The target is a DUF302 domain-containing protein from Alphaproteobacteria.

Target sequence: MDKSQYVVLKFVQGTFDAVVAKVRHALMQQGFGVLTEIDLSGTFKSKLNVDWPRTIILGACNPPVAHRAMAADHDVAVFLPCNVVVREDGHGAVEVAAMNPEIIGYVIQNNHLTEVVTEVLAKIRTALDHVE

Starting binder sequence: SLFSNYIVKTKEDFKEQAEKAYELLKEKAENGELKSEEDKTQFWIIYKIAEFFFGEEDEFTKELKRAVEKYVNQ

The two are predicted to dock like this:
């Protein structure tokens, strides 16, 4: 499977902290609040004593859109929130990897859900396009 | 930099652009002119996007990996 079918990827120049802040702001401008946050590299260090490039998982939710998705199929909740990962690559760039919601459409074949998925993908792409 | 603020859209468009960028960066590296961190980062990003679209076993991805190991990761 081509990774672009489940990941929207962008490389951004800047510091990790600056890119995370820009991602939060860009998601908010598209109606996504960050509801969950996982400091994954920090967890690997604290729990396993493993060094890992800085990695944070931001759980983004757009409530009106999520409500429409849930109305189409309650089990879509297992794919929520829309995770956006920000990670350092050790080579001078910061990677922003958001879930491509089209993966939901490949698993759940529901025309009403497909409409919501298309809207979410457009919003995620718009948000990431503004992270510079 | 062409690929440092790049939203990855299609593999066909990427491959055409990447082959052109790779040839320029490779020529620069062979002439001893690949010195800036920005150029090295661009070389690395091209490799990572190729891995993203085509996987590690793809011939273009393997060529990029060898080039990054030779010219960037020294």
């Amino acid at each position: 499977m081509d990774k672009s079918q489940y990941v929207v990827l962008k490389f951004v120049q800047g510091t990790f902290d600056a890119v995370v802040a820009k991602v939060r702001h860009a998601l908010m401008q598209q109606g996504f609040g960050v509801l969950t946050e996982i400091d994954l590299s920090g967890t690997f260090k604290s729990k396993l004593n493993v060094d890992w490039p800085r990695t944070i998982i931001l759980g983004a939710c757009n409530p009106p859109v999520a409500h429409r998705a849930m109305a189409a199929d309650h089990d879509v909740a297992v794919f929520l929130p829309c995770n956006v990962v920000v990670r350092e690559d050790g080579h001078g760039a910061v990677e922003v990897a958001a879930m491509n919601p089209e993966i939901i459409g490949y698993v759940i074949q529901n025309n009403h859900l497909t409409e919501v998925v298309t809207e979410v993908l457009a919003k995620i792409r718009t948000a990431l396009d503004h992270v510079e | 930099s062409l690929f440092s603020n790049y939203i990855v859209k299609t593999k066909e468009d990427f491959k055409e652009q990447a082959e052109k960028a790779y040839e320029l960066l490779k020529e620069k590296a062979e002439n001893g002119e690949l010195k800036s961190e920005e150029d090295k980062t661009q070389f690395w990003i091209i490799y990572k996007i190729a891995e993203f679209f085509f996987g590690e076993e793809d011939e273009f991805t393997k060529e990029l990996k060898r080039a990054v190991e030779k010219y960037v990761n020294q």

All structures and outcomes below are computational predictions, untested by experiment.

## Design 1: I7D and W44K

Together, I7D and W44K give a predicted loss. In the starting binder, loop residue I7 lies against target K10 and L128, while W44 in helix 2 hydrogen-bonds to target D89 and rests on H91. The variant cannot be placed reliably on the target. Replacing two hydrophobic groups with charges may be responsible, but their effects are inseparable. The starting binder remains the baseline.

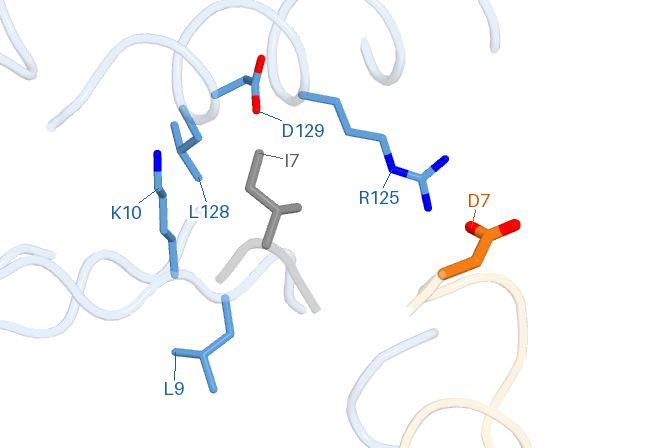
I7D, laid onto the earlier pose near target K10 and L128, with the old side chain gray, the new one orange and target residues blue. In every panel, a dashed line is a polar contact in that particular model; some don't hold up in repeat predictions, and the text doesn't count them.

## Design 2: T41L

T41L, in helix 2, leaves the ranking about level. Threonine hydrogen-bonds to the backbone of target H91 and touches G92. Leucine gives up that bond but reaches Q13, G92 and A93, and binder S4 gains a hydrogen bond to target Q13. These changes may offset one another, and T41 stays.

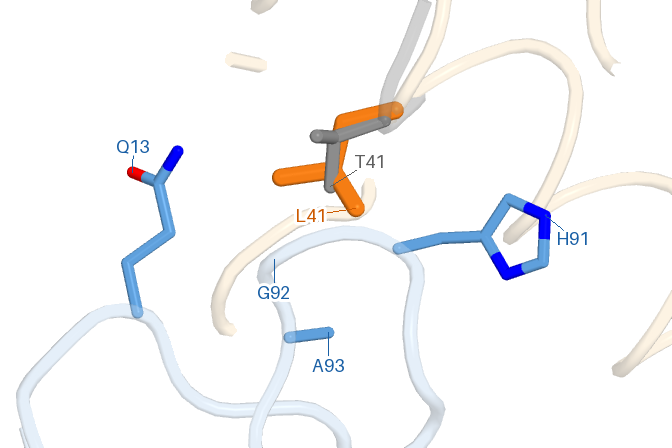
T41L beside target Q13, H91, G92 and A93.

## Design 3: F53M

F53M makes little predicted difference. The helix 2 phenylalanine leans on target S4, whereas methionine makes no lasting contact with the target. That contact therefore appears dispensable, and the baseline is unchanged.

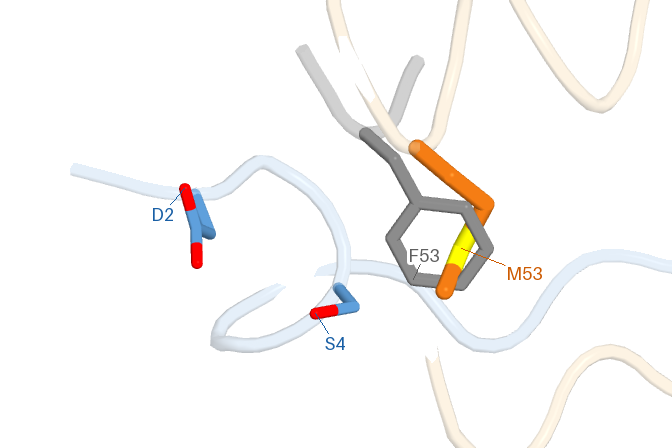
F53M near target D2 and S4.

## Design 4: Y6F and F52E

The design combining Y6F and F52E ranks worse. Loop residue Y6 only grazes target L9, K10 and F11, but F52 in helix 2 covers K3, S4, V7 and L9. No dependable arrangement emerges for the variant. A carboxylate plausibly suits this partly hydrophobic patch poorly, although Y6F may contribute. Neither mutation is kept.

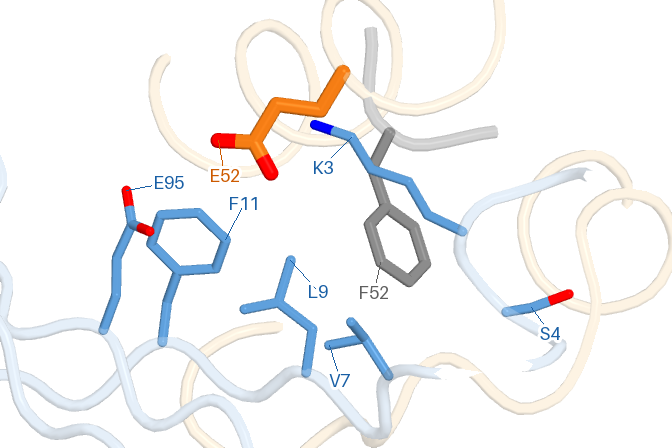
F52E among target K3, S4, V7 and L9.

## Design 5: F52H

F52H produces a predicted gain. Histidine preserves the contacts with target K3, S4, V7 and L9, and its backbone now hydrogen-bonds to the backbones of K3 and S4. The smaller ring may let the two chains approach more favorably. This design becomes the baseline.

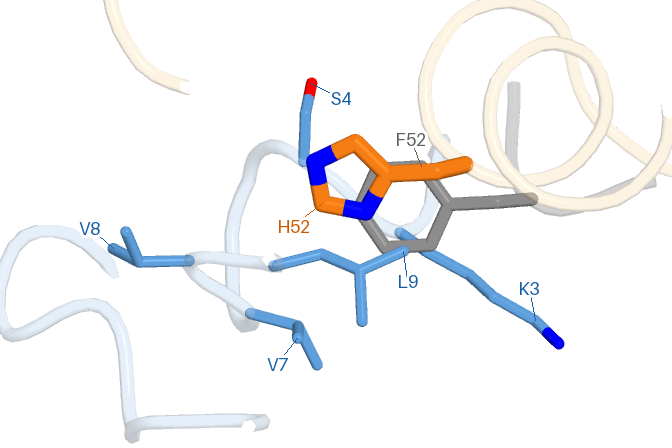
F52H with target K3, S4, V7 and L9.

## Design 6: I49Y

For I49Y, the predicted effect is positive. Isoleucine in helix 2 contacts only target F11. Tyrosine lies against both F11 and L9 and hydrogen-bonds to the L9 backbone. An exposed strand offers greasy side chains beside polar backbone groups, and a ring tipped with a hydroxyl likely serves both. Y49 is carried forward.

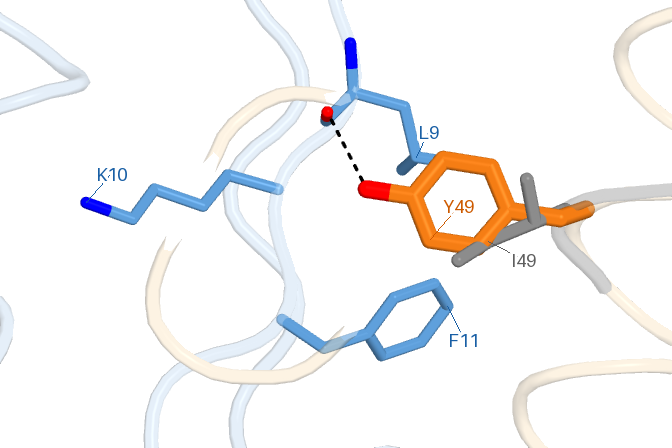
I49Y alongside target L9, K10 and F11.

## Design 7: I7L and H52Y

With I7L and H52Y, the binder ranks better. Leucine retains the contacts of I7 with target K10, R125 and D129 but releases V8 and L128. Tyrosine covers the same residues as H52 and loses the backbone bond to target S4, while keeping the one to K3 and adding hydrogen bonds to the V7 and L9 backbones.

Elsewhere, binder S4 and N5 gain contacts with target Q13, and binder K9 forms a salt bridge with target D129. Tyrosine's reach toward the strand is a plausible explanation, but neither mutation is isolated. Both enter the baseline.

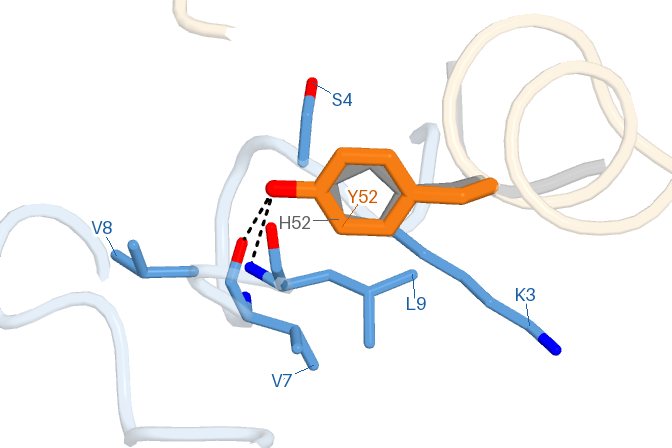
H52Y against target K3, S4, V7 and L9.

## Design 8: L7N

L7N brings a predicted loss. Of leucine's target partners K10, R125 and D129, asparagine holds only D129. Binder S4 and N5 also lose their contacts with target Q13, though Y49 gains a bond to the target F11 backbone. A hydrophobic residue probably steadies the loop by lying along the aliphatic stems of lysine and arginine. L7 stays.

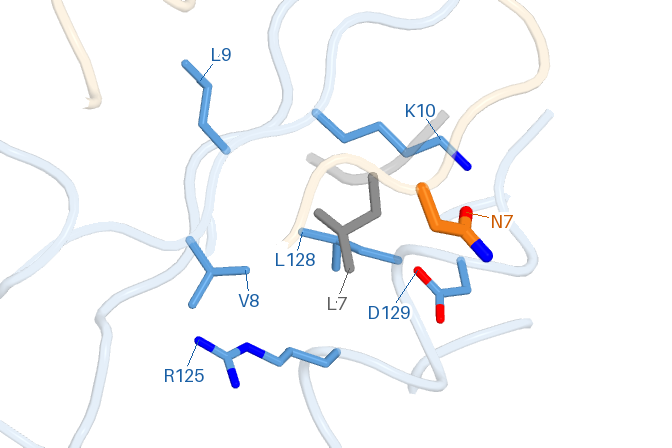
L7N near target K10, R125 and D129.

## Design 9: L7F

L7F ranks about the same as the baseline. Phenylalanine adds target V8, L9 and L128 to leucine's contacts, but the loop loses hydrogen bonds from binder S4 to target Q13 and from binder N5 to target F11 and Q13. Broader coverage seems to come at the expense of neighboring bonds, and leucine is retained.

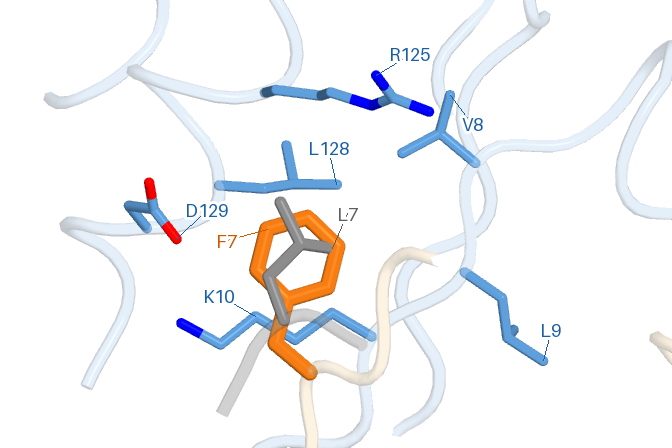
L7F amid target V8, L9, K10, R125, L128 and D129.

## Design 10: S4V

A predicted gain follows from S4V in the binder's loop. Serine touches and hydrogen-bonds to target Q13. Valine forgoes the bond and sits against both V12 and Q13, while binder N5 loses some contact with Q13. Nonpolar contact may be worth more here than a hydrogen bond that competes with water. V4 joins the baseline.

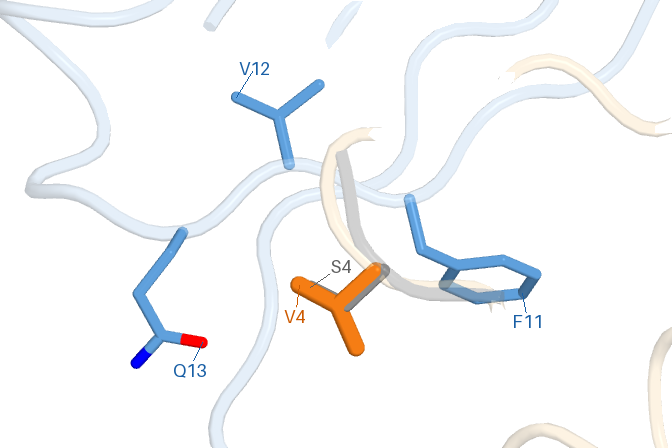
S4V next to target V12 and Q13.

## Design 11: L7M and Y52K

Pairing L7M with Y52K causes a large predicted loss. Methionine keeps target R125 and picks up V8, but leaves K10 and D129. Lysine retains only L9 of tyrosine's partners and loses all its hydrogen bonds to the target backbone. It instead forms a salt bridge with target E95, close to the like charge of R87. The bridge seems poor compensation for the ring, although L7M may share responsibility. The baseline stands.

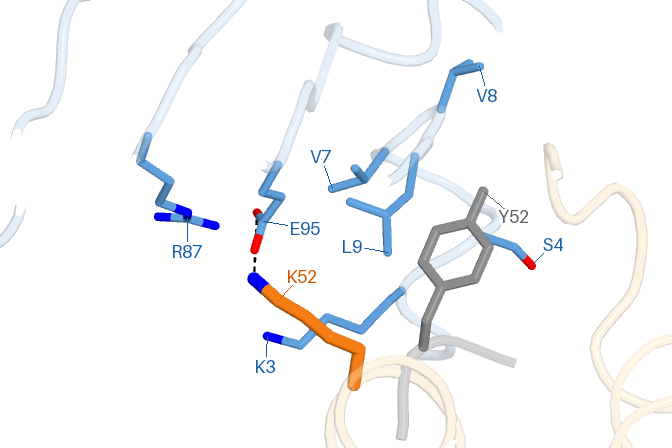
Y52K with target K3, V7, L9, R87 and E95.

## Design 12: W44Y, I45V and K48R

The three helix 2 mutations W44Y, I45V and K48R have a positive predicted effect. Tyrosine preserves tryptophan's hydrogen bond to target D89 and contact with H91, and also settles against D89. Valine touches target F11 as isoleucine does. Arginine likewise stays on F11 but adds salt bridges to target D89 and E95, despite nearby R87. Its broad guanidinium group may suit these acids, but no mutation can be credited alone. All three are adopted.

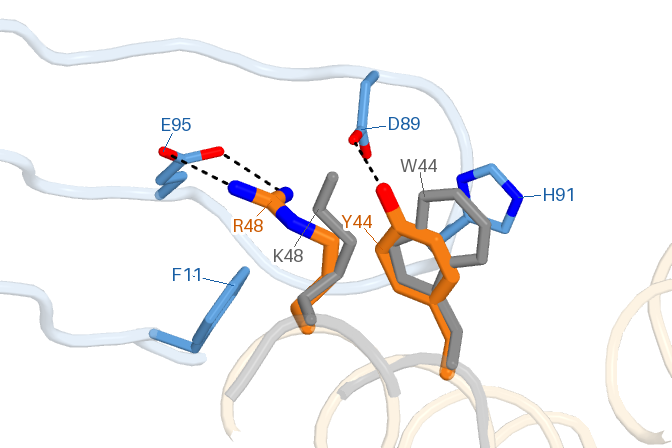
K48R and W44Y facing target F11, D89, H91 and E95.

## Design 13: Y44R and Y52M

Y44R and Y52M together rank worse. Arginine at 44 still touches target H91 but loses D89, despite their opposite charges. Binder R48 also loses its bridge to D89, and binder N73 its hydrogen bond to H91. Methionine keeps most of Y52's contacts but not the bond to the target V7 backbone. Either change could account for the result, and both tyrosines remain.

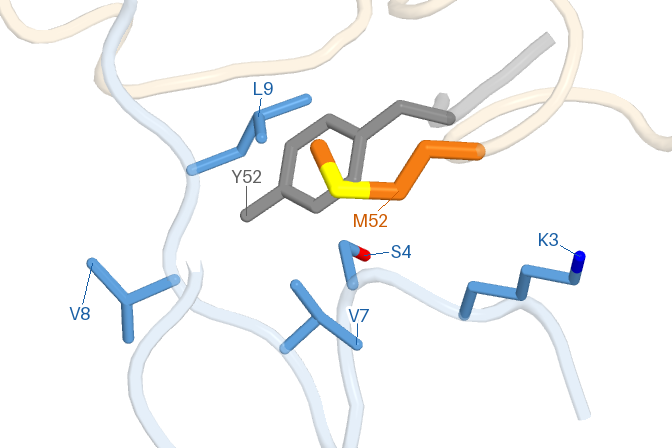
Y52M over target K3, S4, V7 and L9.

## Design 14: F53Q

The predicted effect of F53Q is strongly negative. Glutamine leaves target S4 and only brushes D2, while binder Y49 shifts its hydrogen bond from the backbone of target L9 to that of F11. Lost contact with S4 hardly explains this, since methionine loses it at little cost. Position 53 may need to be hydrophobic, perhaps to support the binder's own fold. F53 is kept.

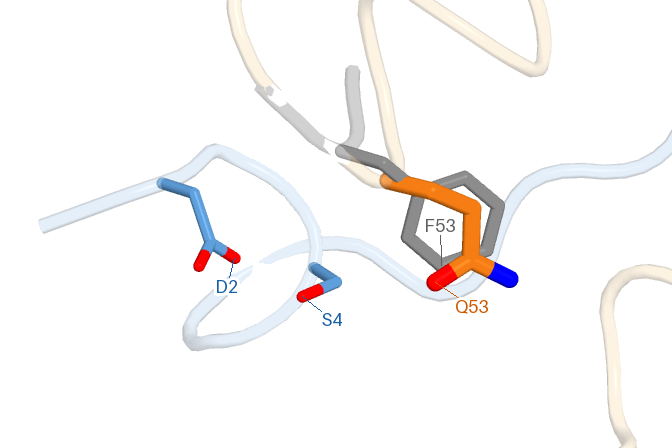
F53Q near target D2 and S4.

## Design 15: L2N and V8P

The loop mutations L2N and V8P yield a predicted gain. Position 2 makes no persistent target contact before or after, and neither does V8 in the baseline. Proline's backbone hydrogen-bonds to target R125, and binder V4 now reaches target A93. Proline may stiffen the loop in a useful shape, though removing a leucine could also matter. Both mutations pass into the baseline.

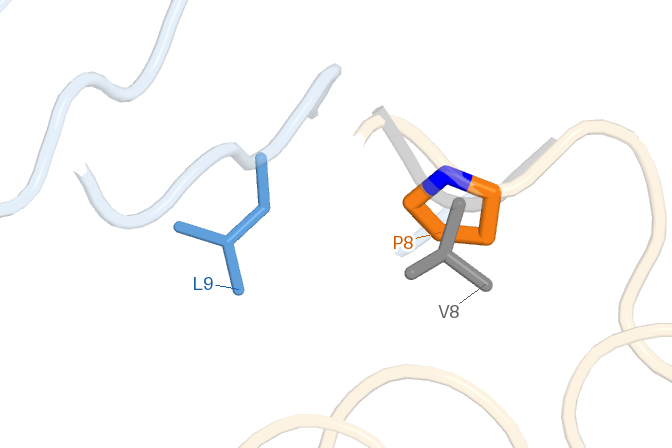
V8P near target L9.

## Design 16: F53L

F53L is predicted to be roughly neutral. Leucine only skims target D2 and S4, where phenylalanine rests on S4, and binder E51 loses a salt bridge to target K3. Binder Y49 switches backbone partners as it does with F53Q, so that switch alone is unlikely to explain glutamine's loss. The result again suggests a preference for hydrophobic residues, and F53 stays.

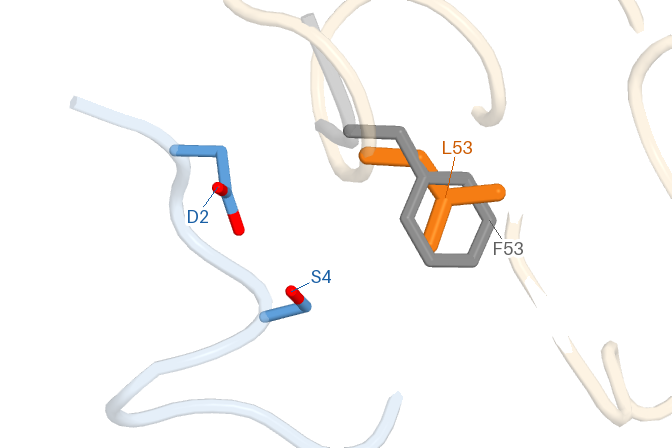
F53L beside target D2 and S4.

## What the predictions favor

Design 15 is the best overall, ranking far better than the start with a confidently predicted interface. It carries L2N, S4V, I7L, V8P, W44Y, I45V, K48R, I49Y and F52Y.

Final binder sequence: SNFVNYLPKTKEDFKEQAEKAYELLKEKAENGELKSEEDKTQFYVIYRYAEYFFGEEDEFTKELKRAVEKYVNQ

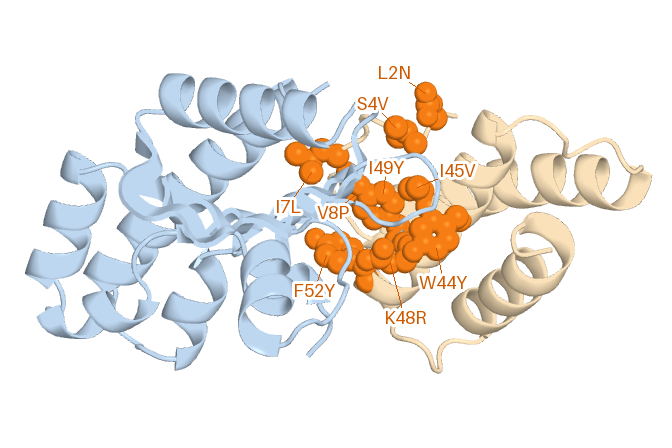
The final complex, with the target pale blue, the binder pale orange and side chains that differ from the start as orange spheres.

The predictions favor covering the target's V7, L9 and F11 while satisfying the neighboring backbone. On helix 2, tyrosines at 49 and 52 do both, supported by V45 and R48 on target F11. R48 also pairs with target E95, while aromatic Y44 lies against target D89 and H91.

In the binder's loop, the preference is for valine at 4 beside target V12, and leucine or phenylalanine at 7 along target K10 and R125. Binder N5 and P8 supply hydrogen bonds to target F11 and R125, respectively. Position 53 appears to need hydrophobic character even with little target contact.

The predictions argue against polar amides at 7 and 53. Charged residues at 7, 44 and 52 also appear only in worse-ranked designs, although each comes with a second mutation and so offers weaker evidence.